This site asks a binder to cover exposed nonpolar side chains while accommodating the charged groups around them. The target is an antibiotic biosynthesis monooxygenase from Emticicia, possibly a single domain of it, and the binder is an antibody Fv. All structures and binding changes here are computed predictions, not observations.

Target sequence: MKIFLLLTGLLCFQQLAFSQNKVLEIVTIEIKEGTNKDFEDAITKAKAVISKAKGFISYEAKHCIEQENKYVFLIYWESVEAHMKGFRESDLYKEYRSFLAPFFKTPPVVQHFN

Starting heavy and light chains: VH: QVQLVQSGAEVKKPGSSVKVSCKASGYIFASNVYHWVRQAPGQGLEWIGYIQSYFDFIEYNQKFKDKATITADESTNTAYMELSSLRSEDTAVYYCARQFQAIDYWGQGTLVTVSS VL: DIQMTQSPSTLSASVGDRVTITCSASSSVKDLHWYQQKPGKAPKLLIYTTSNRASGVPARFSGSGSGTEFTLTISSLQPDDFATYYCHQDDEIPLTFGQGTKVEVK

Numbering runs sequentially along each chain. Each step applies its swaps to the reference, the best design up to that point.

## Step 1: heavy 27 and 56

With heavy Y27M and D56E, engagement with the target likely remains steady, and the starting design stays the reference. Neither residue at heavy 27 makes a lasting target contact. In CDR-H2, D56 rests against target R97, and the longer E56 adds a salt bridge and a backbone hydrogen bond to it. These new bonds bring the pair no evident gain.

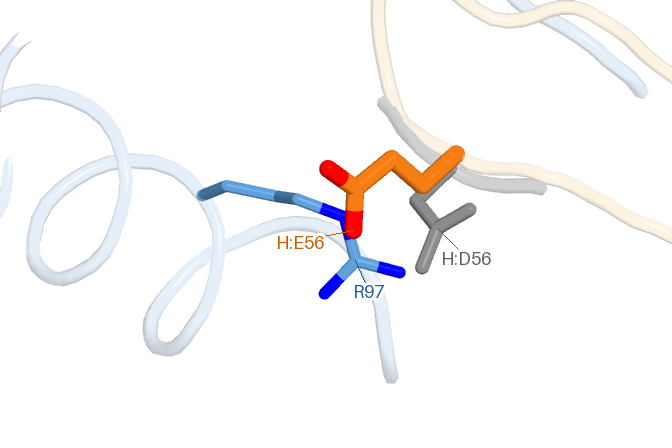
Heavy D56E beside target R97, with the old side chain gray, the new one orange and target residues blue. Throughout, dashed lines are the polar contacts of just the one model drawn; the text goes by what most predictions agree on, which may be fewer bonds.

## Step 2: heavy 31 and 56

The predicted verdict on heavy S31T with D56E is stabilizing, and this becomes the reference. In CDR-H1, threonine keeps serine's contact with target V110 and also reaches M84, while E56 again bridges to R97. Heavy Y54 gains packing against target M84 and Y93 but loses its hydrogen bond to E25, and heavy F55 leaves target V27. Given step 1, threonine's extra methyl is a plausible source of the gain, though it is never tested alone.

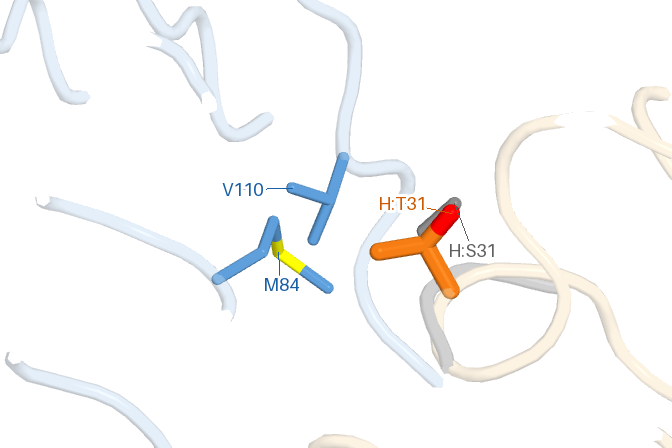
Heavy S31T with target M84 and V110.

## Step 3: heavy 57 and 100

Heavy F57I with F100L likely favors complex formation, and both swaps carry forward. F57 lies across target F104, T106 and P107, whereas isoleucine keeps only P107. In CDR-H3, leucine retains the ring's contact with target Q111 and adds V109. Smaller hydrophobic side chains may settle more easily against this stretch, but their contributions cannot be separated.

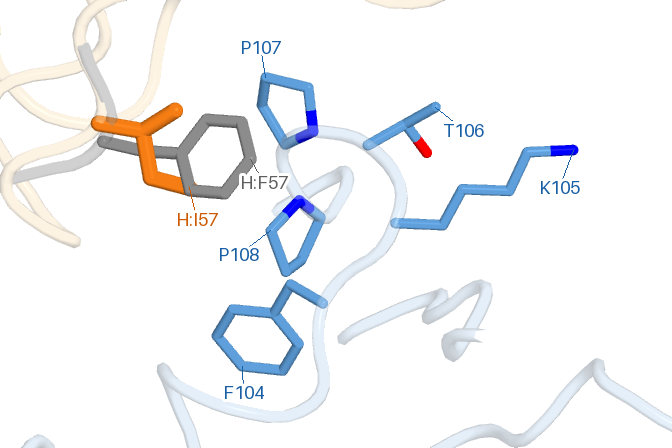
Heavy F57I with target F104 through P108.

## Step 4: heavy 50 and 56

Following heavy Y50L and E56S, the binder is expected to bind less tightly, so the reference stands. Leucine still meets target P107, as tyrosine does. Serine, short and uncharged, gives up the salt bridge and only grazes target R97, and heavy L100 slips off target V109. The lost charge pair is a plausible cause.

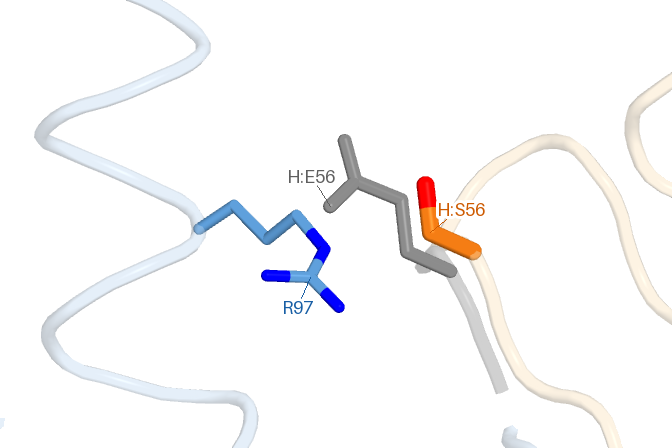
Heavy E56S beside target R97.

## Step 5: heavy 56, 100 and 101

With heavy E56D, L100F and Q101F, the predicted grip is far looser, and none is kept. Aspartate holds target R97 only through a backbone hydrogen bond, without glutamate's packing or salt bridge. F100 touches target V109 and Q111 as leucine does, and F101 reaches V109 where glutamine has no stable contact. The added aromatic surface apparently fails to compensate, and neighboring rings may crowd the loop.

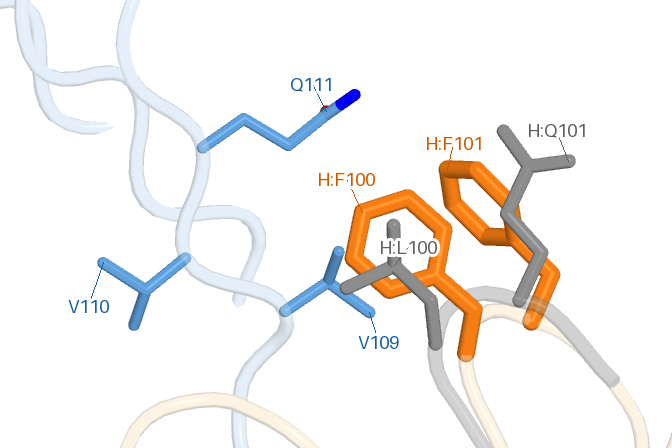
Heavy L100F and Q101F with target V109, V110 and Q111.

## Step 6: heavy 31 and light 29

With heavy T31I and light V29I, engagement likely holds steady, leaving the reference unchanged. Heavy I31 covers target M84 and V110 just as threonine does, and light 29 has no sustained target contact in either form. This suggests that heavy 31 supplies branched bulk and that its hydroxyl is dispensable.

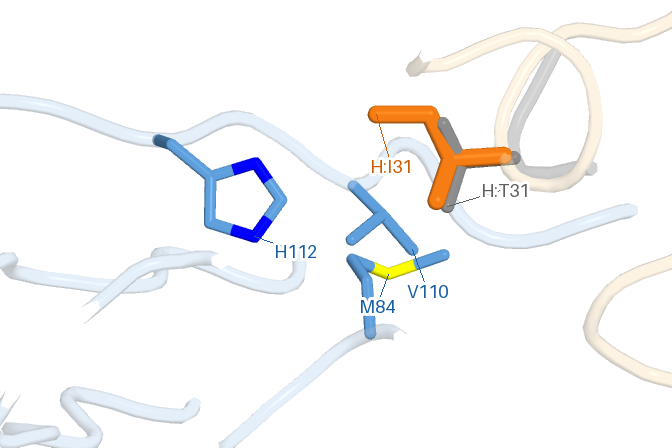
Heavy T31I with target M84, V110 and H112.

## Step 7: heavy 54 and 56

Heavy Y54L with E56Q is predicted to be strongly destabilizing and is set aside. Leucine stays against target M84, R88 and V110, but loses tyrosine's hydrogen bond to H83 and its packing with H83 and Y93. Glutamine replaces the salt bridge to target R97 with a neutral hydrogen bond, and heavy F55 loses its backbone bond to that arginine. Tyrosine's ring and hydroxyl seem suited to this partly polar patch, though either swap could drive the loss.

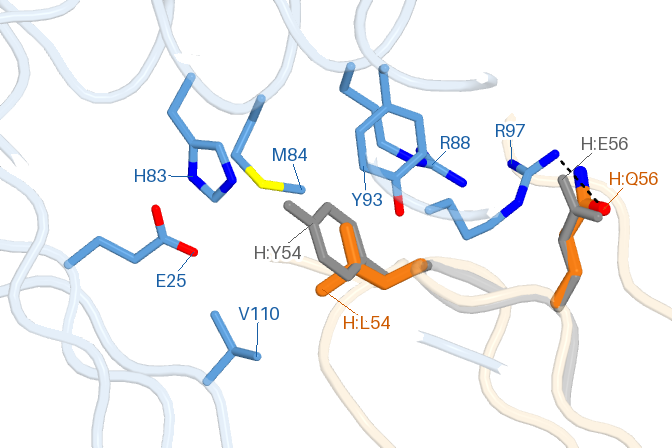
Heavy Y54L and E56Q with target E25, H83, M84, R88, Y93, R97 and V110.

## Step 8: heavy 56 and light 31

Heavy E56D with light D31N likely disfavors complex formation, so the reference stays. This time aspartate keeps both the packing and the salt bridge with target R97, and light 31 forms no persistent contact before or after. The contacts do not explain the decline.

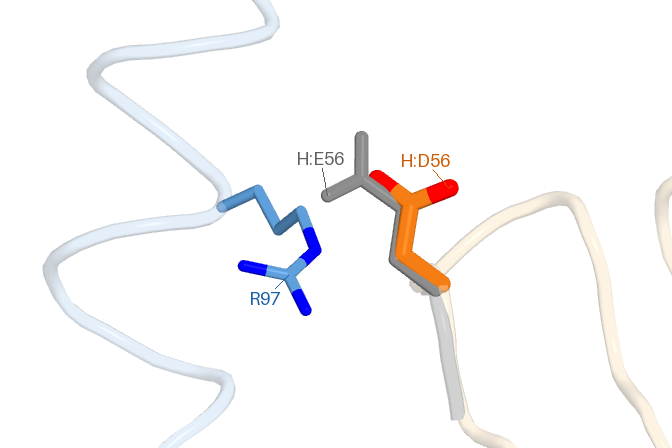
Heavy E56D beside target R97.

## Step 9: heavy 30 and 55

Following heavy A30T and F55W, the binder is expected to bind about as tightly as the reference, which is retained. Threonine settles against target M84, which alanine only brushes. Tryptophan preserves phenylalanine's contacts with target R97, F104 and P108, extends to target Y96, L100 and V110, and hydrogen bonds to the P108 backbone. There appears to be room for a larger ring, with no clear reward.

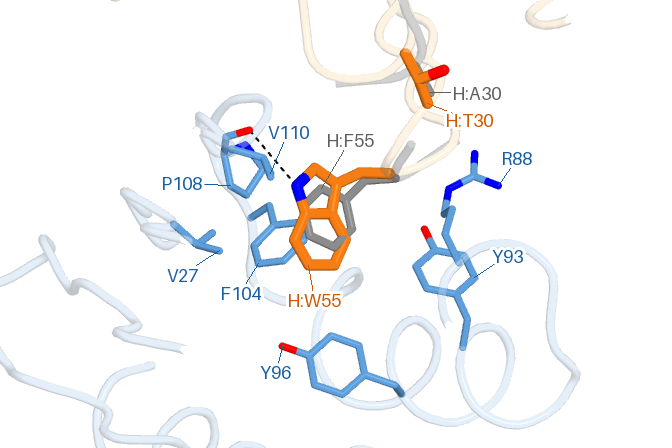
Heavy F55W and A30T with target V27, R88, Y93, Y96, F104, P108 and V110.

## Step 10: heavy 55 and 100

With heavy F55K and L100V, the modelled grip is far looser, and both are dropped. The variant cannot be placed reliably on the target, so its contacts are unknown. Lysine would put a positive charge near target R97 and remove the ring lying against F104 and P108. The shorter valine might also struggle to span target V109 and Q111.

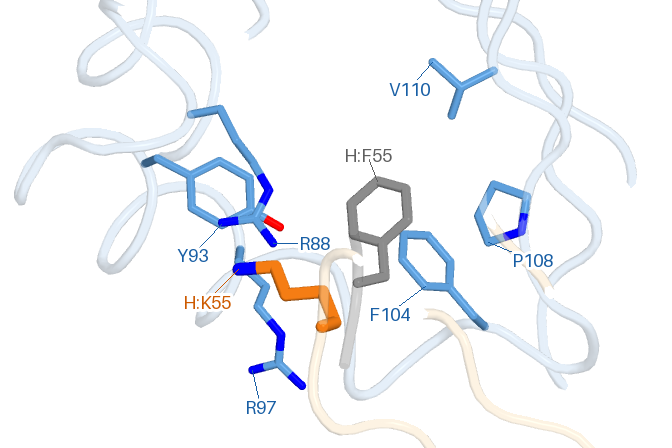
Heavy F55K, laid onto the earlier design's pose, with target R88, Y93, R97, F104, P108 and V110.

## Step 11: heavy 56 and 100

With heavy E56K and L100F, engagement likely fades sharply, and the reference holds. Lysine still touches target R97, but forfeits the salt bridge and sits near the like-charged R88, which suggests repulsion. F100 keeps leucine's partners, target V109 and Q111. Heavy Y54 and F55 regain target E25 and V27 respectively, while heavy T31 loses target M84 and Y54 loses its packing with Y93.

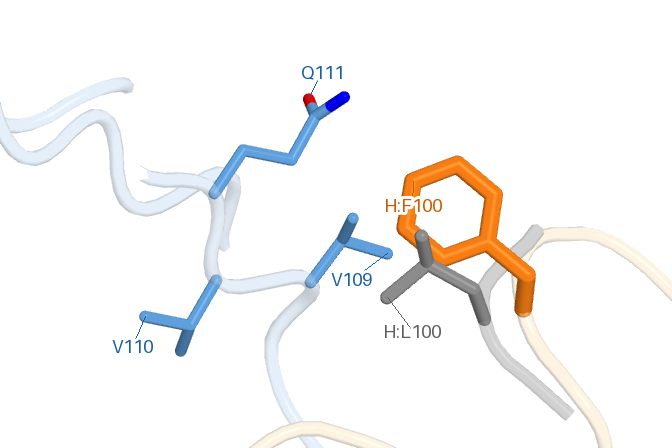
Heavy L100F with target V109, V110 and Q111.

## Step 12: heavy 55 and 56, light 91

The computed verdict on heavy F55E and E56S with light D91S is strongly destabilizing, and none carries forward. E55 takes over the salt bridge to target R97 that S56 surrenders, and hydrogen bonds to Y93. It also places a carboxylate against target F104 and P108, probably a poor substitute for a nonpolar ring. Light 91 only skims target K105 in either form.

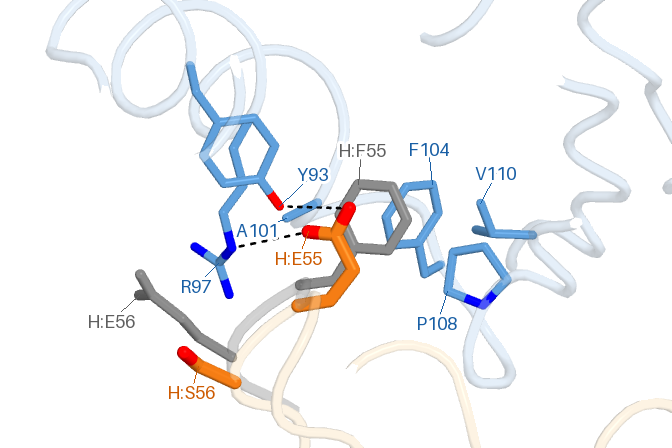
Heavy F55E and E56S with target Y93, R97, A101, F104, P108 and V110.

## Step 13: heavy 55 and light 91

Heavy F55I with light D91S likely disfavors complex formation by a wide margin, so the reference remains. Isoleucine still meets target F104 and P108 but loses the backbone hydrogen bond to R97. Light S91 loses aspartate's faint contact with target K105. Nonpolar character alone may be insufficient at heavy 55, although removing the light-chain charge could contribute.

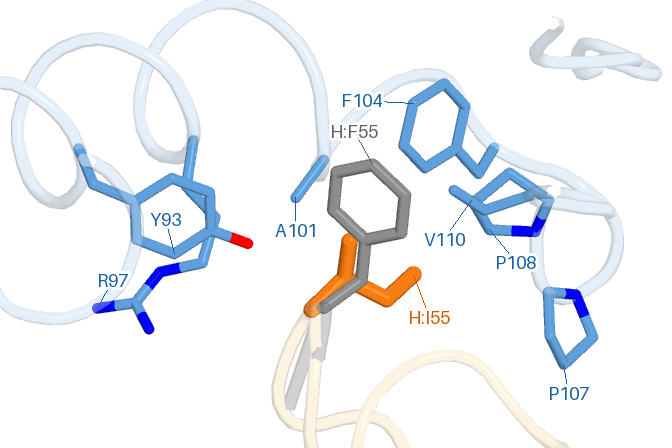
Heavy F55I with target Y93, R97, A101, F104, P107, P108 and V110.

## Step 14: heavy 30 and 55

Following heavy A30M and F55R, the binder is expected to bind far less tightly, and neither swap is adopted. The modelled placement is too uncertain to assign contacts. Arginine would bring positive charge to the ring's seat beside target R97, F104 and P108, echoing lysine in step 10. Methionine's effect near target M84 is unresolved.

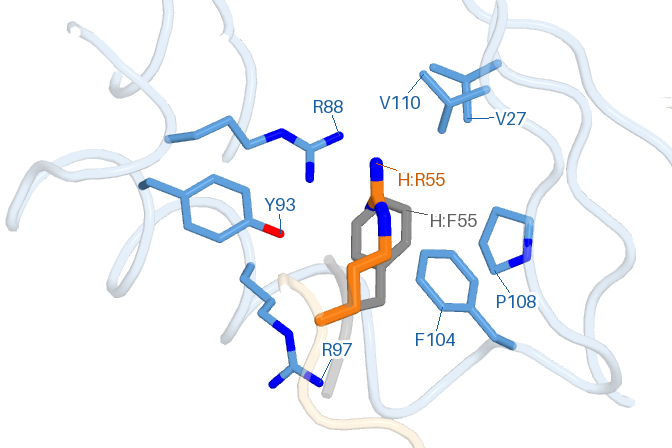
Heavy F55R with target V27, R88, Y93, R97, F104, P108 and V110.

## Step 15: heavy 50 and 56

With heavy Y50F and E56V, the predicted grip is looser, and the reference is unchanged. Phenylalanine keeps tyrosine's contact with target P107. Valine leans against target R97 but cannot pair with its charge, suggesting that packing alone does not replace glutamate.

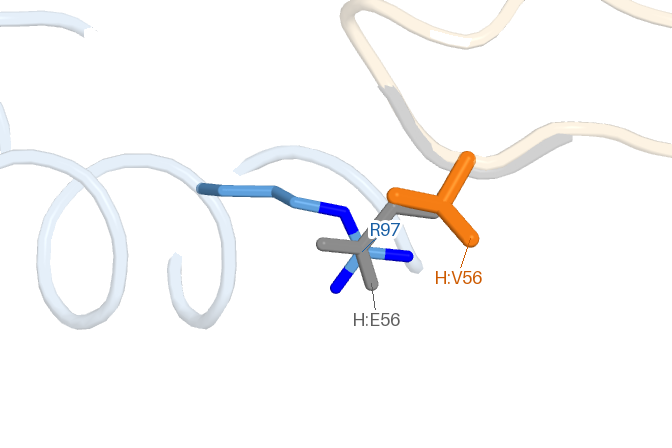
Heavy E56V beside target R97.

## Step 16: heavy 28, 101 and 102

With heavy I28M, Q101H and A102Y, engagement likely intensifies, and this becomes the reference. In CDR-H1, the longer, flexible methionine keeps isoleucine's contact with target H112 and extends to M84. In CDR-H3, histidine reaches target V109, which glutamine does not hold, while heavy 102 stays without a regular contact. The added packing may explain the gain, but F101 also reaches V109 in step 5, so that contact is no guarantee.

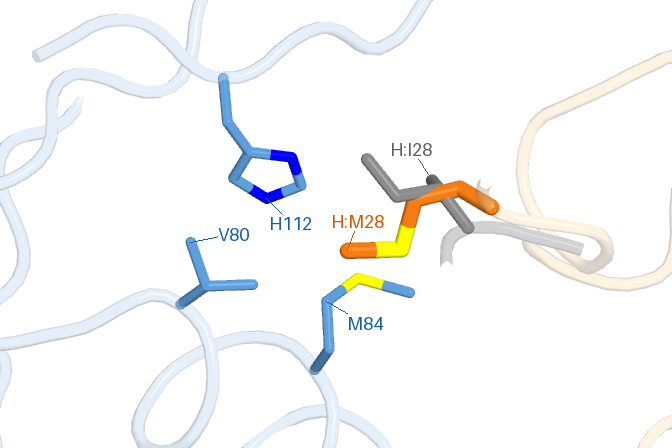
Heavy I28M with target V80, M84 and H112.

## Step 17: heavy 53 and 100

Heavy S53N with L100F is predicted to be destabilizing, so the reference stands. Asparagine preserves serine's backbone hydrogen bond to target R88, while F100 keeps Q111 but loses V109. Heavy E56 trades its salt bridge with target R97 for a backbone bond and a contact with Y93, and heavy F55 gains target V27. Heavy I57 leaves target P107, and light D91 loses a salt bridge to target K105. Such scattered changes suggest a shifted fit that either swap could cause.

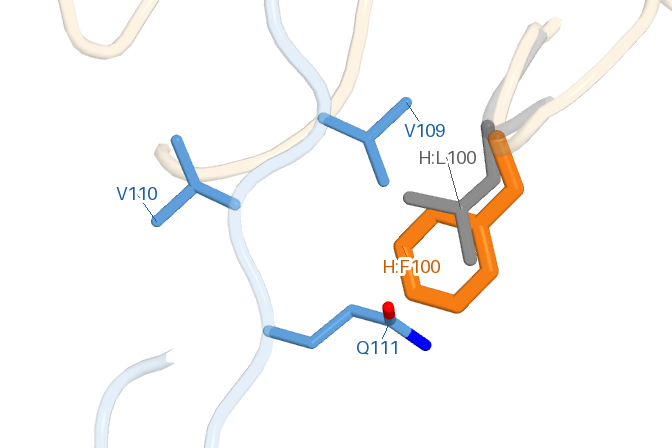
Heavy L100F with target V109, V110 and Q111.

## What this target wants

The best design comes from step 16 and is predicted to bind far better than the start, with a confidently modelled interface. It carries heavy I28M, S31T, D56E, F57I, F100L, Q101H and A102Y, with the light chain unchanged.

Final sequences: VH: QVQLVQSGAEVKKPGSSVKVSCKASGYMFATNVYHWVRQAPGQGLEWIGYIQSYFEIIEYNQKFKDKATITADESTNTAYMELSSLRSEDTAVYYCARQLHYIDYWGQGTLVTVSS VL: DIQMTQSPSTLSASVGDRVTITCSASSSVKDLHWYQQKPGKAPKLLIYTTSNRASGVPARFSGSGSGTEFTLTISSLQPDDFATYYCHQDDEIPLTFGQGTKVEVK

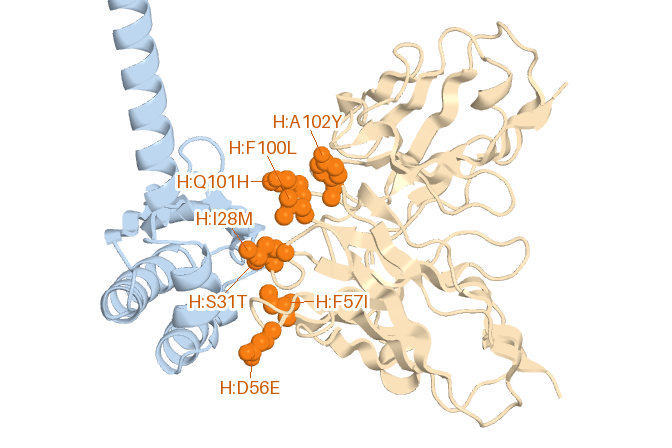
The final complex, with the target pale blue, the binder pale orange and side chains that differ from the start as orange spheres.

The predictions favor an interface centered on CDR-H2: tyrosine at heavy 54 among target H83, M84, R88 and Y93, an aromatic ring at heavy 55 against F104 and P108, and glutamate at heavy 56 facing R97. Heavy V33, Y50, Q52 and I57 cover target P107. Heavy E74 and light K30 and D91 pair with target R88, E30 and K105 respectively, although light D91 also lies near the like-charged E30.

Around that core, the favored designs have methionine at heavy 28 and threonine or isoleucine at heavy 31 reaching target M84, with heavy L100 and H101 against target V109. Because the swaps come in combinations, each preference is an inference. The predictions argue against charged or aliphatic replacements at heavy 55, leucine at heavy 54, giving up glutamate at heavy 56, especially for lysine, and restoring phenylalanine at heavy 100.